Side-chain swaps in a nanobody modelled against an Olsenella DUF7674 family protein

The nanobody covered a largely helical surface of the target, a DUF7674 family protein from Olsenella. Aromatic and aliphatic side chains lay among acidic ones there, with the C-terminal tail at one edge.

Target sequence: MLLEVFRSKESELNEGLLGSFPEIKSEFESYVSWQDGMETGAFLTYGDVFRSHVERALTTGDSVFHERTADFIENLFLTGDDYATSVVYVGVLEGLKADCDNEKVRAFLKPVTRKQFEELVY

Starting nanobody: QVQLQESGGGLVQPGGSLRLSCAASGRTDGISPMSWFRQAPGKEREFVAVAVRSVDRTFYADSVQGRFTVSRDDAKNTVYLQMNSLKPEDTAVYYCAIVQRRRGGRSSQYWGQGTQVTVSA

Here is the predicted structure of the unmutated complex.
């Protein structure tokens, strides 16, 4: 009998992140090593690891990284998964709106994400 | 330093209702999502519901959609989970969690100690 390996929403989101952005792996692994590894809360990994890379890319003008980011988070919204959607809001968009030039952020976002970013009240 | 205090758990029959509360105290500025997770014996912790203030929206796991309602009272830094039509598979320890964001710094996620919900005939 073969047992299927079941994964939490946390590990699913974290694996998806690393699959799409292998360049963040070293920082990601360091970040989660004192926590729950791949089960570390996605609000935190997306908020502190992924978003920090997005912010640095804004500072350096890395438009390729921004385009990949825009596609990745737009696809998460389009899945219709409520938890994934909340992780994008909390982990990524709230911090970008608070800490970055909002016109630059808005400029690289895809349509669904851009609308949600513009509707943030904070 | 944020402290979370959960209450409202207990033993209930299938079809019953419970309302959980979680009050945040201490340094509460910058709290954005207030959320509920649960963990049943032998299972991984799973997302239940979250209230995201920045978009004034609530989000739910598929397994509880239409039965559970999360709400928040920002004046009291309190999140609630109204659980209706409870089923034996809802039996778990329920944890509240918050994320506190700091500008230019690391986010912190804080967890309560959990409150037991048991749904049994």
């Amino acid at each position: 009998m073969l047992l299927e390996v079941f994964r939490s929403k946390e590990s699913e989101l974290n694996e998806g992140l690393l699959g799409s952005f292998p360049e963040i792996k070293s920082e990601f692994e360091s970040y989660v090593s004192w926590q729950d590894g791949m089960e570390t809360g996605a609000f935190l990994t997306y908020g502190d690891v992924f978003r920090s890379h997005v912010e640095r890319a804004l500072t350096t003008g890395d438009s390729v990284f921004h385009e990949r980011t825009a596609d990745f988070i737009e696809n998460l919204f389009l899945t219709g998964d409520d938890y994934a959607t909340s992780v994008v809001y909390v982990g990524v968009l709230e911090g970008l709106k608070a800490d970055c030039d909002n016109e630059k952020v808005r400029a690289f976002l895809k349509p669904v994400t851009r609308k949600q970013f513009e509707e943030l009240v904070y | 330093q944020v402290q979370l205090q959960e209450s409202g758990g207990g033993l209930v029959q299938p079809g019953g209702s419970l309302r959980l509360s979680c009050a945040a105290s201490g340094r509460t500025d910058g709290i954005s999502p207030m959320s509920w997770f649960r963990q049943a014996p032998g299972k991984e912790r799973e997302f239940v519901a979250v209230a995201v203030r920045s978009v004034d929206r609530t989000f739910y796991a598929d397994s509880v959609q239409g039965r559970f309602t999360v709400s928040r009272d920002d004046a009291k830094n309190t999140v609630y989970l109204q659980m209706n039509s409870l089923k034996p598979e809802d039996t778990a320890v329920y944890y509240c969690a918050i994320v506190q964001r700091r500008r230019g710094g690391r986010s912190s996620q804080y967890w309560g100690q959990g409150t037991q919900v048991t749904v049994s005939a």

Residues were numbered sequentially along each chain, without an antibody numbering scheme. Initially, the binder's CDR2 loop lay across target Asp82 to Glu94 and the tail, its framework met Tyr83, and CDR3 reached Phe43, Leu44 and Asp48. All structures and binding outcomes were computed predictions, with no affinity measurements behind them. Each design was made from the running best and compared with it.

(1) The CDR2 pair V52T/S54L was predicted to bind worse. Binder Thr52 kept the contact with target Val90 and added Tyr89. Leu54 lay against target Glu94 and Leu120, but lacked serine's hydrogen bonds to Glu94 and the Val121 backbone. Binder Ser32, Val55 and Tyr60 also lost contacts. Trading polar bonds for greasy bulk may have been costly, although neither swap was isolated.

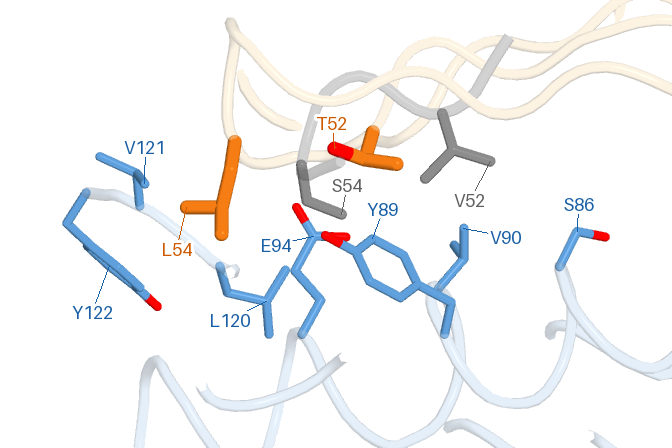
V52T/S54L near target Tyr89, Val90, Glu94 and Leu120, with old side chains gray, new ones orange and target residues blue. Throughout, dashed lines are the polar contacts of just the one model drawn; some don't hold up in repeat predictions, and the text doesn't count them.

(2) P33L/V55P was far inferior by the score. In CDR1, Leu33 reached target Phe43 as well as Val90, whereas Pro55 in CDR2 gave up valine's contacts with target Tyr89 and Leu120. The binder shifted, and its Ser32 and Ser54 let go of target Glu94. Either the larger leucine or the backbone constraint of proline could have been responsible.

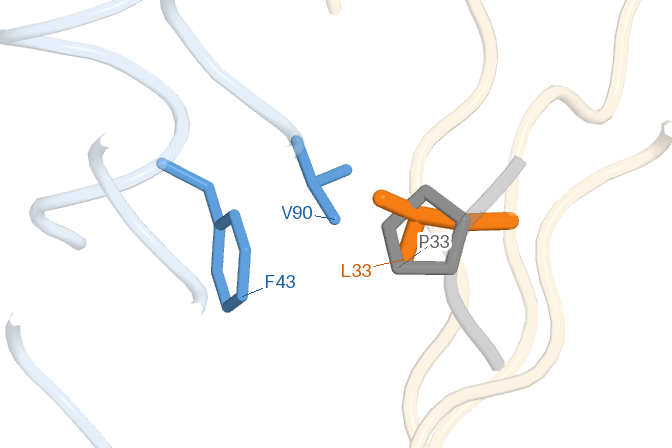
P33L beside target Phe43 and Val90.

(3) R101N, in CDR3, left predicted binding about the same. The arginine had sat near the like charge of target Arg51, while the neutral asparagine hydrogen-bonded to the backbone of target Val90. Elsewhere, binder Ile31 met target Tyr122 and binder Arg45 formed a salt bridge with Asp36. However, binder Asp62 approached the similarly charged target Asp81, and Ser32 lost its bond to Glu94. These changes apparently cancelled, and the swap was not kept.

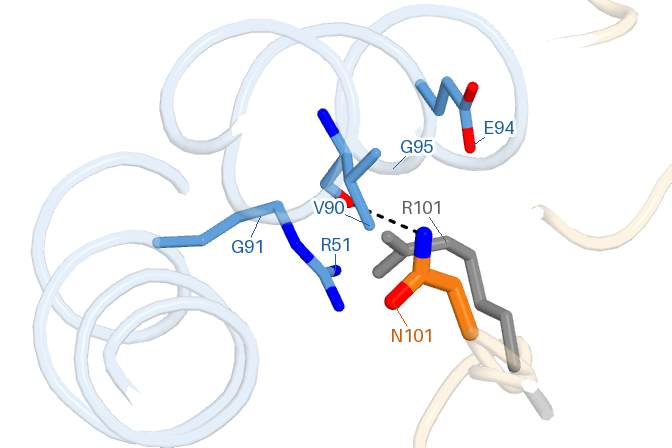
R101N among target Arg51, Val90, Glu94 and Gly95.

(4) V55I/R103G underperformed in silico. Binder Ile55 rested on target Tyr89 and Leu120 just as valine had, and neither arginine nor glycine at CDR3 position 103 touched the target consistently. The contacts did not explain the decline.

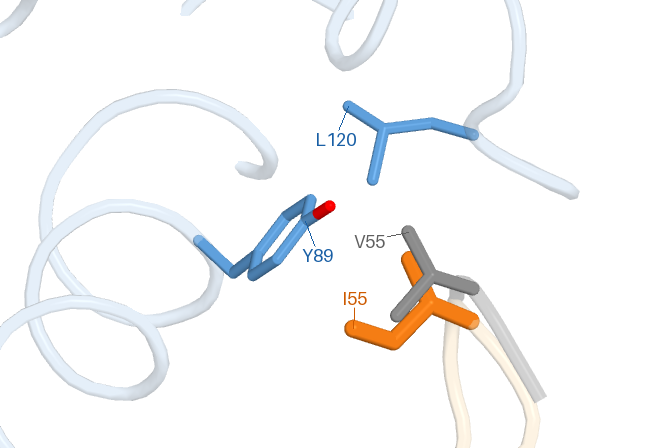
V55I next to target Tyr89 and Leu120.

(5) R57W, in CDR2, was predicted to be severely damaging. Binder Arg57 had hydrogen-bonded to target Tyr89 and Gln116, but with tryptophan the binder could not be placed reliably, so no new contacts could be assigned. A rigid, bulky ring was probably a poor substitute for a long, flexible hydrogen-bond donor.

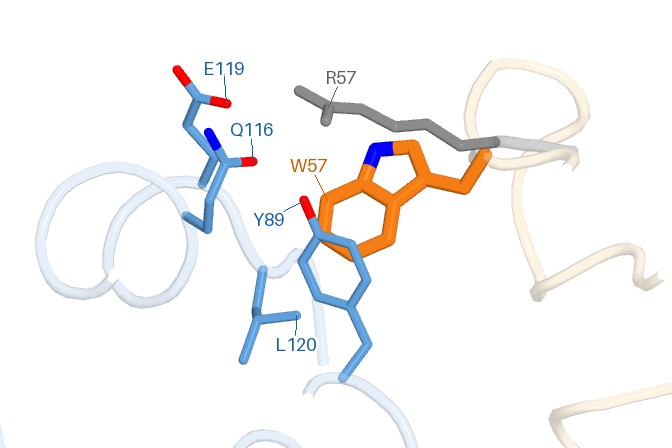
R57W laid onto the earlier design's pose, near target Tyr89, Gln116, Glu119 and Leu120.

(6) The swap R53N was predicted to be harmful. Neither side chain at this CDR2 position held a lasting contact with the target. An effect on loop shape or on attraction to the acidic target was possible, but the contacts offered no explanation.

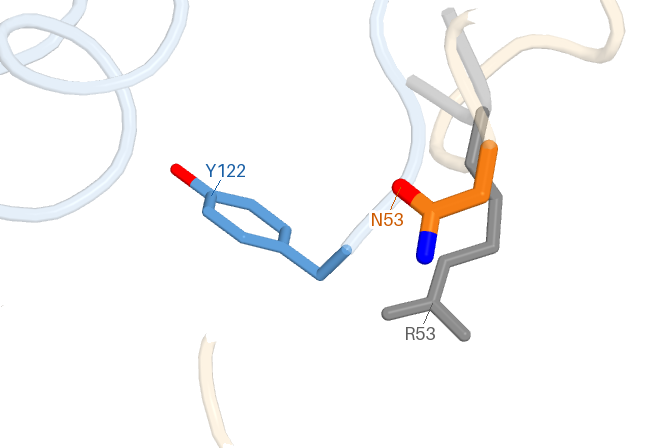
R53N shown with target Tyr122.

(7) With F59Y, the binder was predicted to bind far worse. Like the original CDR2 phenylalanine, tyrosine nestled against target Asp82, Thr85, Ser86 and Tyr89. Unchanged partners could not account for so large a drop. One inference was that this site had little tolerance for an added hydroxyl, which needs both room and a hydrogen-bond partner.

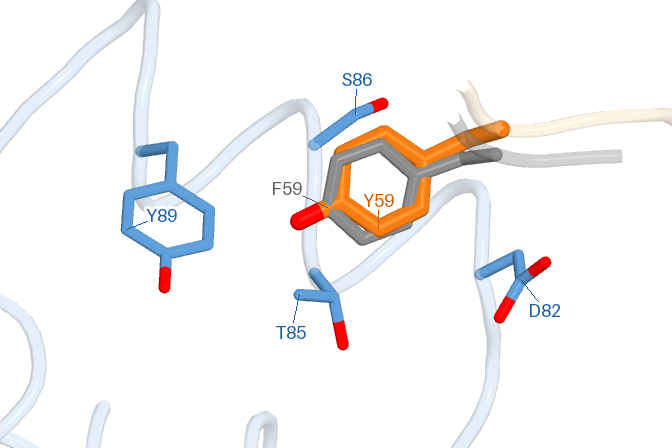
F59Y against target Asp82, Thr85, Ser86 and Tyr89.

(8) R57F was inferior by the score. The phenylalanine could not replace arginine's hydrogen bonds to target Tyr89 and Gln116, and leaned on Leu120 as the binder moved. Binder Phe47 gained contact with target Asp82 and Ser86, and binder Val50 with Val90, but Ser32 and Ser54 lost their bonds to Glu94. Together with the tryptophan result, this suggested that aromatic rings at position 57 unsettled the binding orientation.

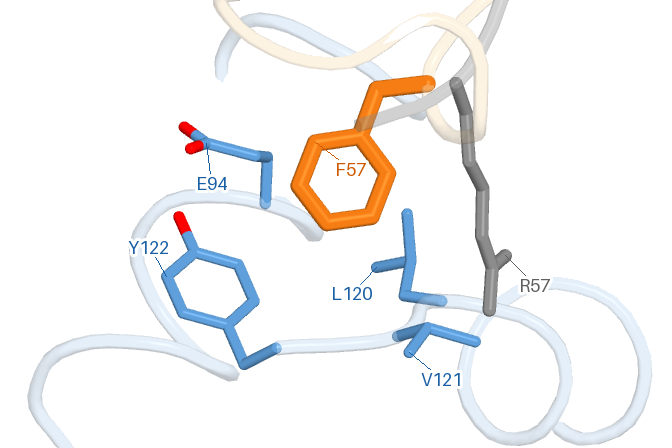
R57F, with the old binder laid onto the new pose, near target Glu94, Leu120, Val121 and Tyr122.

(9) The design carrying Q109F, in CDR3, underperformed in silico. Glutamine had rested on target Leu44, and phenylalanine extended that contact to Phe43. Meanwhile, binder Ser107 lost a hydrogen bond to target Asp48. The ring matched its hydrophobic partners, but may have disturbed the neighbouring polar attachment.

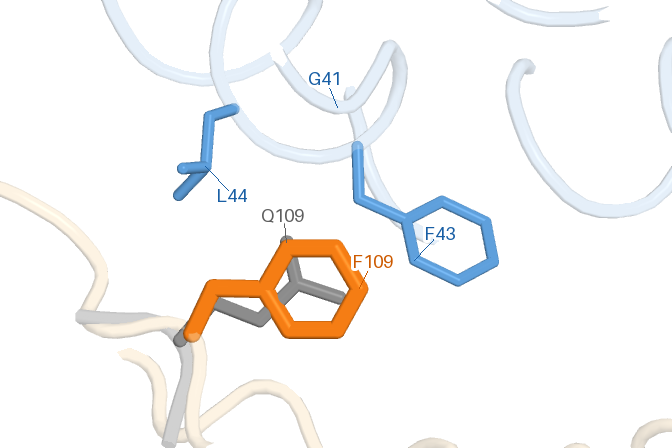
Q109F beside target Phe43 and Leu44.

(10) F59H was predicted to be highly damaging. Histidine stayed against target Asp82 and Ser86 and hydrogen-bonded to the latter, but lost phenylalanine's contacts with Thr85 and Tyr89. Binder Arg57 gained some packing against Tyr89. Since both tyrosine and histidine fared badly, the site seemed to prefer a wholly nonpolar ring of phenylalanine's size.

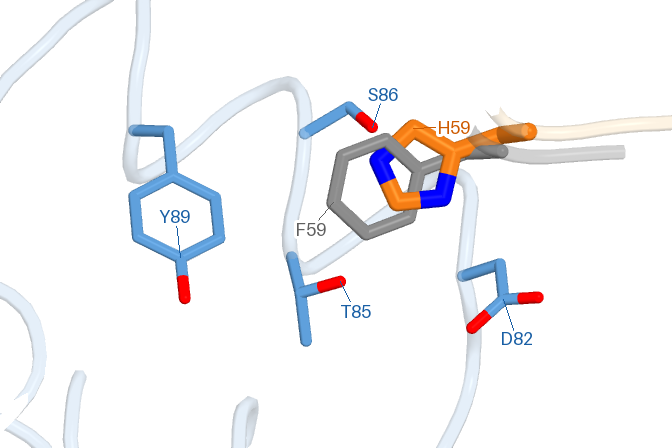
F59H among target Asp82, Thr85, Ser86 and Tyr89.

(11) R53S/S107P was predicted to bind worse. Position 53 again made no sustained contact. In CDR3, Ser107 had hydrogen-bonded to target Asp48 through both backbone and side chain, whereas proline, with no amide hydrogen or hydroxyl, only lay against Leu44, Gly47 and Asp48. Binder Arg106 left target Tyr31 for a salt bridge with Asp48. The lost bonds were a plausible cause, but replacing Arg53 alone had also been unfavorable.

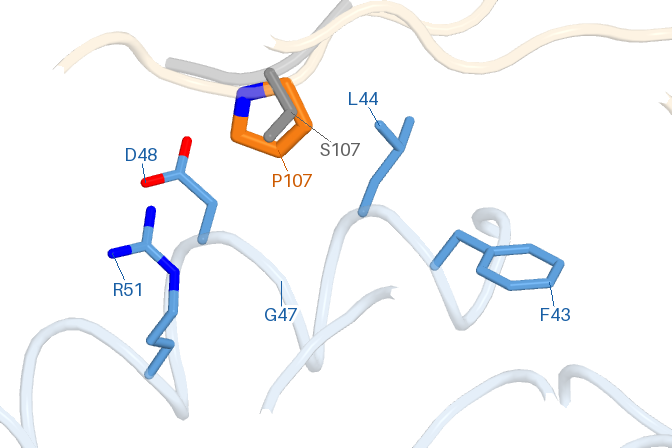
S107P near target Leu44, Gly47 and Asp48.

(12) R101H underperformed by a wide margin in silico. Histidine removed the close approach of like charges with target Arg51, yet only grazed Val90 and Glu94, and binder Ser107 lost a hydrogen bond to Asp48. Because asparagine had been tolerated, losing the arginine was unlikely to be the whole cause. The ring may have fitted poorly and displaced CDR3.

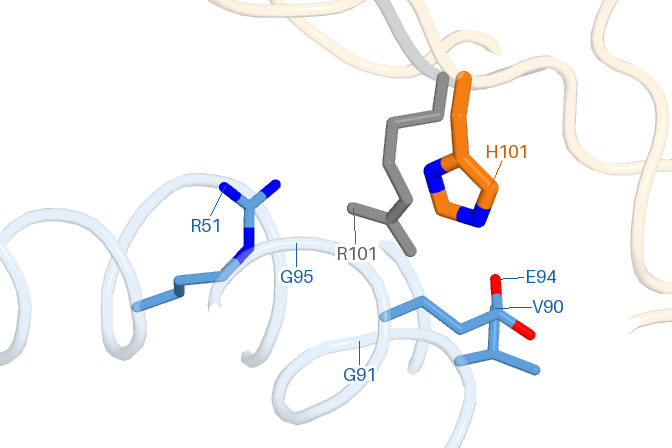
R101H among target Arg51, Val90, Glu94 and Gly95.

(13) P33G was predicted to bind better and became the running best. Proline had rested on target Val90, whereas glycine only brushed Val90 and Phe43. Binder Val99 now reached Val90, although Arg57 lost its bond to target Gln116. Removing the ring may have freed CDR1 and let CDR3 settle onto the hydrophobic patch.

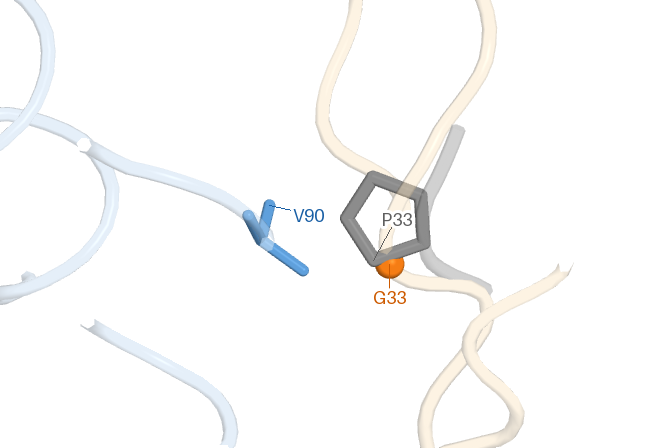
P33G beside target Val90.

(14) Added to the Gly33 design, V99Y was predicted to be advantageous and was retained. The CDR3 valine had touched target Phe43 and Val90, and tyrosine spanned both while also reaching Leu44. Binder Arg101 additionally came to lie against target Arg51. The broad ring probably covered the hydrophobic patch more completely.

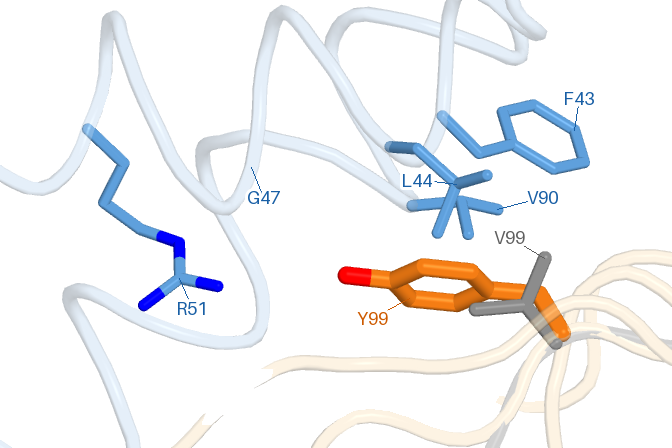
V99Y among target Phe43, Leu44, Gly47, Arg51 and Val90.

(15) V52T/S108R outperformed the running best in silico and was kept. Thr52 again added target Tyr89 to the Val90 contact. In CDR3, Arg108 only skimmed target Trp34 and Leu44, much as serine had skimmed Leu44. Binder Arg53 gained a backbone hydrogen bond to target Glu94 and rested on Tyr122. Ser54 bonded to Tyr89, giving up its Glu94 contacts and its backbone pairing with Val121. This CDR2 rearrangement may have helped, but neither swap could be credited alone, and V52T had also appeared in the inferior first design.

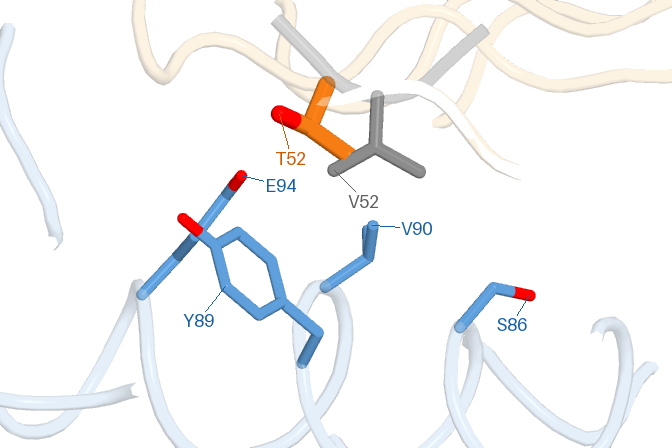
V52T near target Ser86, Tyr89, Val90 and Glu94.

The best design overall carried P33G/V52T/V99Y/S108R. It was predicted to bind far better than the starting nanobody, with a confidently modelled interface.

Final nanobody: QVQLQESGGGLVQPGGSLRLSCAASGRTDGISGMSWFRQAPGKEREFVAVATRSVDRTFYADSVQGRFTVSRDDAKNTVYLQMNSLKPEDTAVYYCAIYQRRRGGRSRQYWGQGTQVTVSA

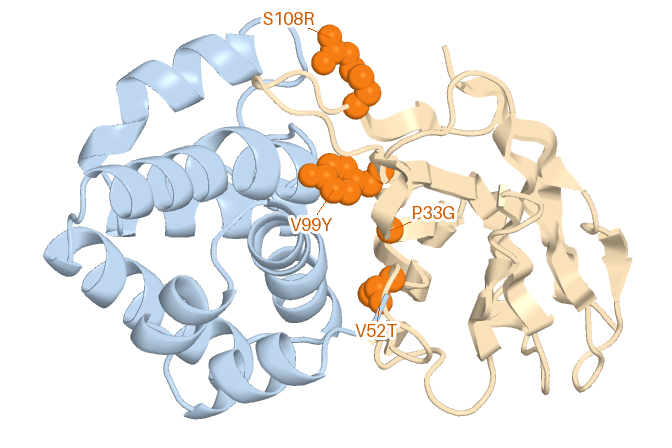
The final complex, with the target pale blue, the binder pale orange and side chains differing from the start as orange spheres.

Overall, the predictions favored a binder that covered the target's nonpolar patches while keeping hydrogen bonds around them. Target Phe43, Leu44 and Val90 suited a broad ring at binder position 99, alongside glycine at 33. The site formed by target Asp82, Thr85, Ser86 and Tyr89 preferred phenylalanine at 59, while the untested framework residues Phe37 and Phe47 covered target Tyr83.

Around target Tyr89, Gln116 and the tail, the favored CDR2 had small residues at 52, 54 and 55 and arginines at 53 and 57. Acidic target residues were met by donors and positive charges: Ser107 at Asp48, Ser32 and Arg101 at Glu94, and Arg103 at Asp99. The predictions argued against polar rings at 59, aromatics at 57, histidine at 101, phenylalanine at 109 and asparagine at 53. Leucine at 33 or 54 and proline at 55 or 107 were also suspect, although each was tried only alongside another swap.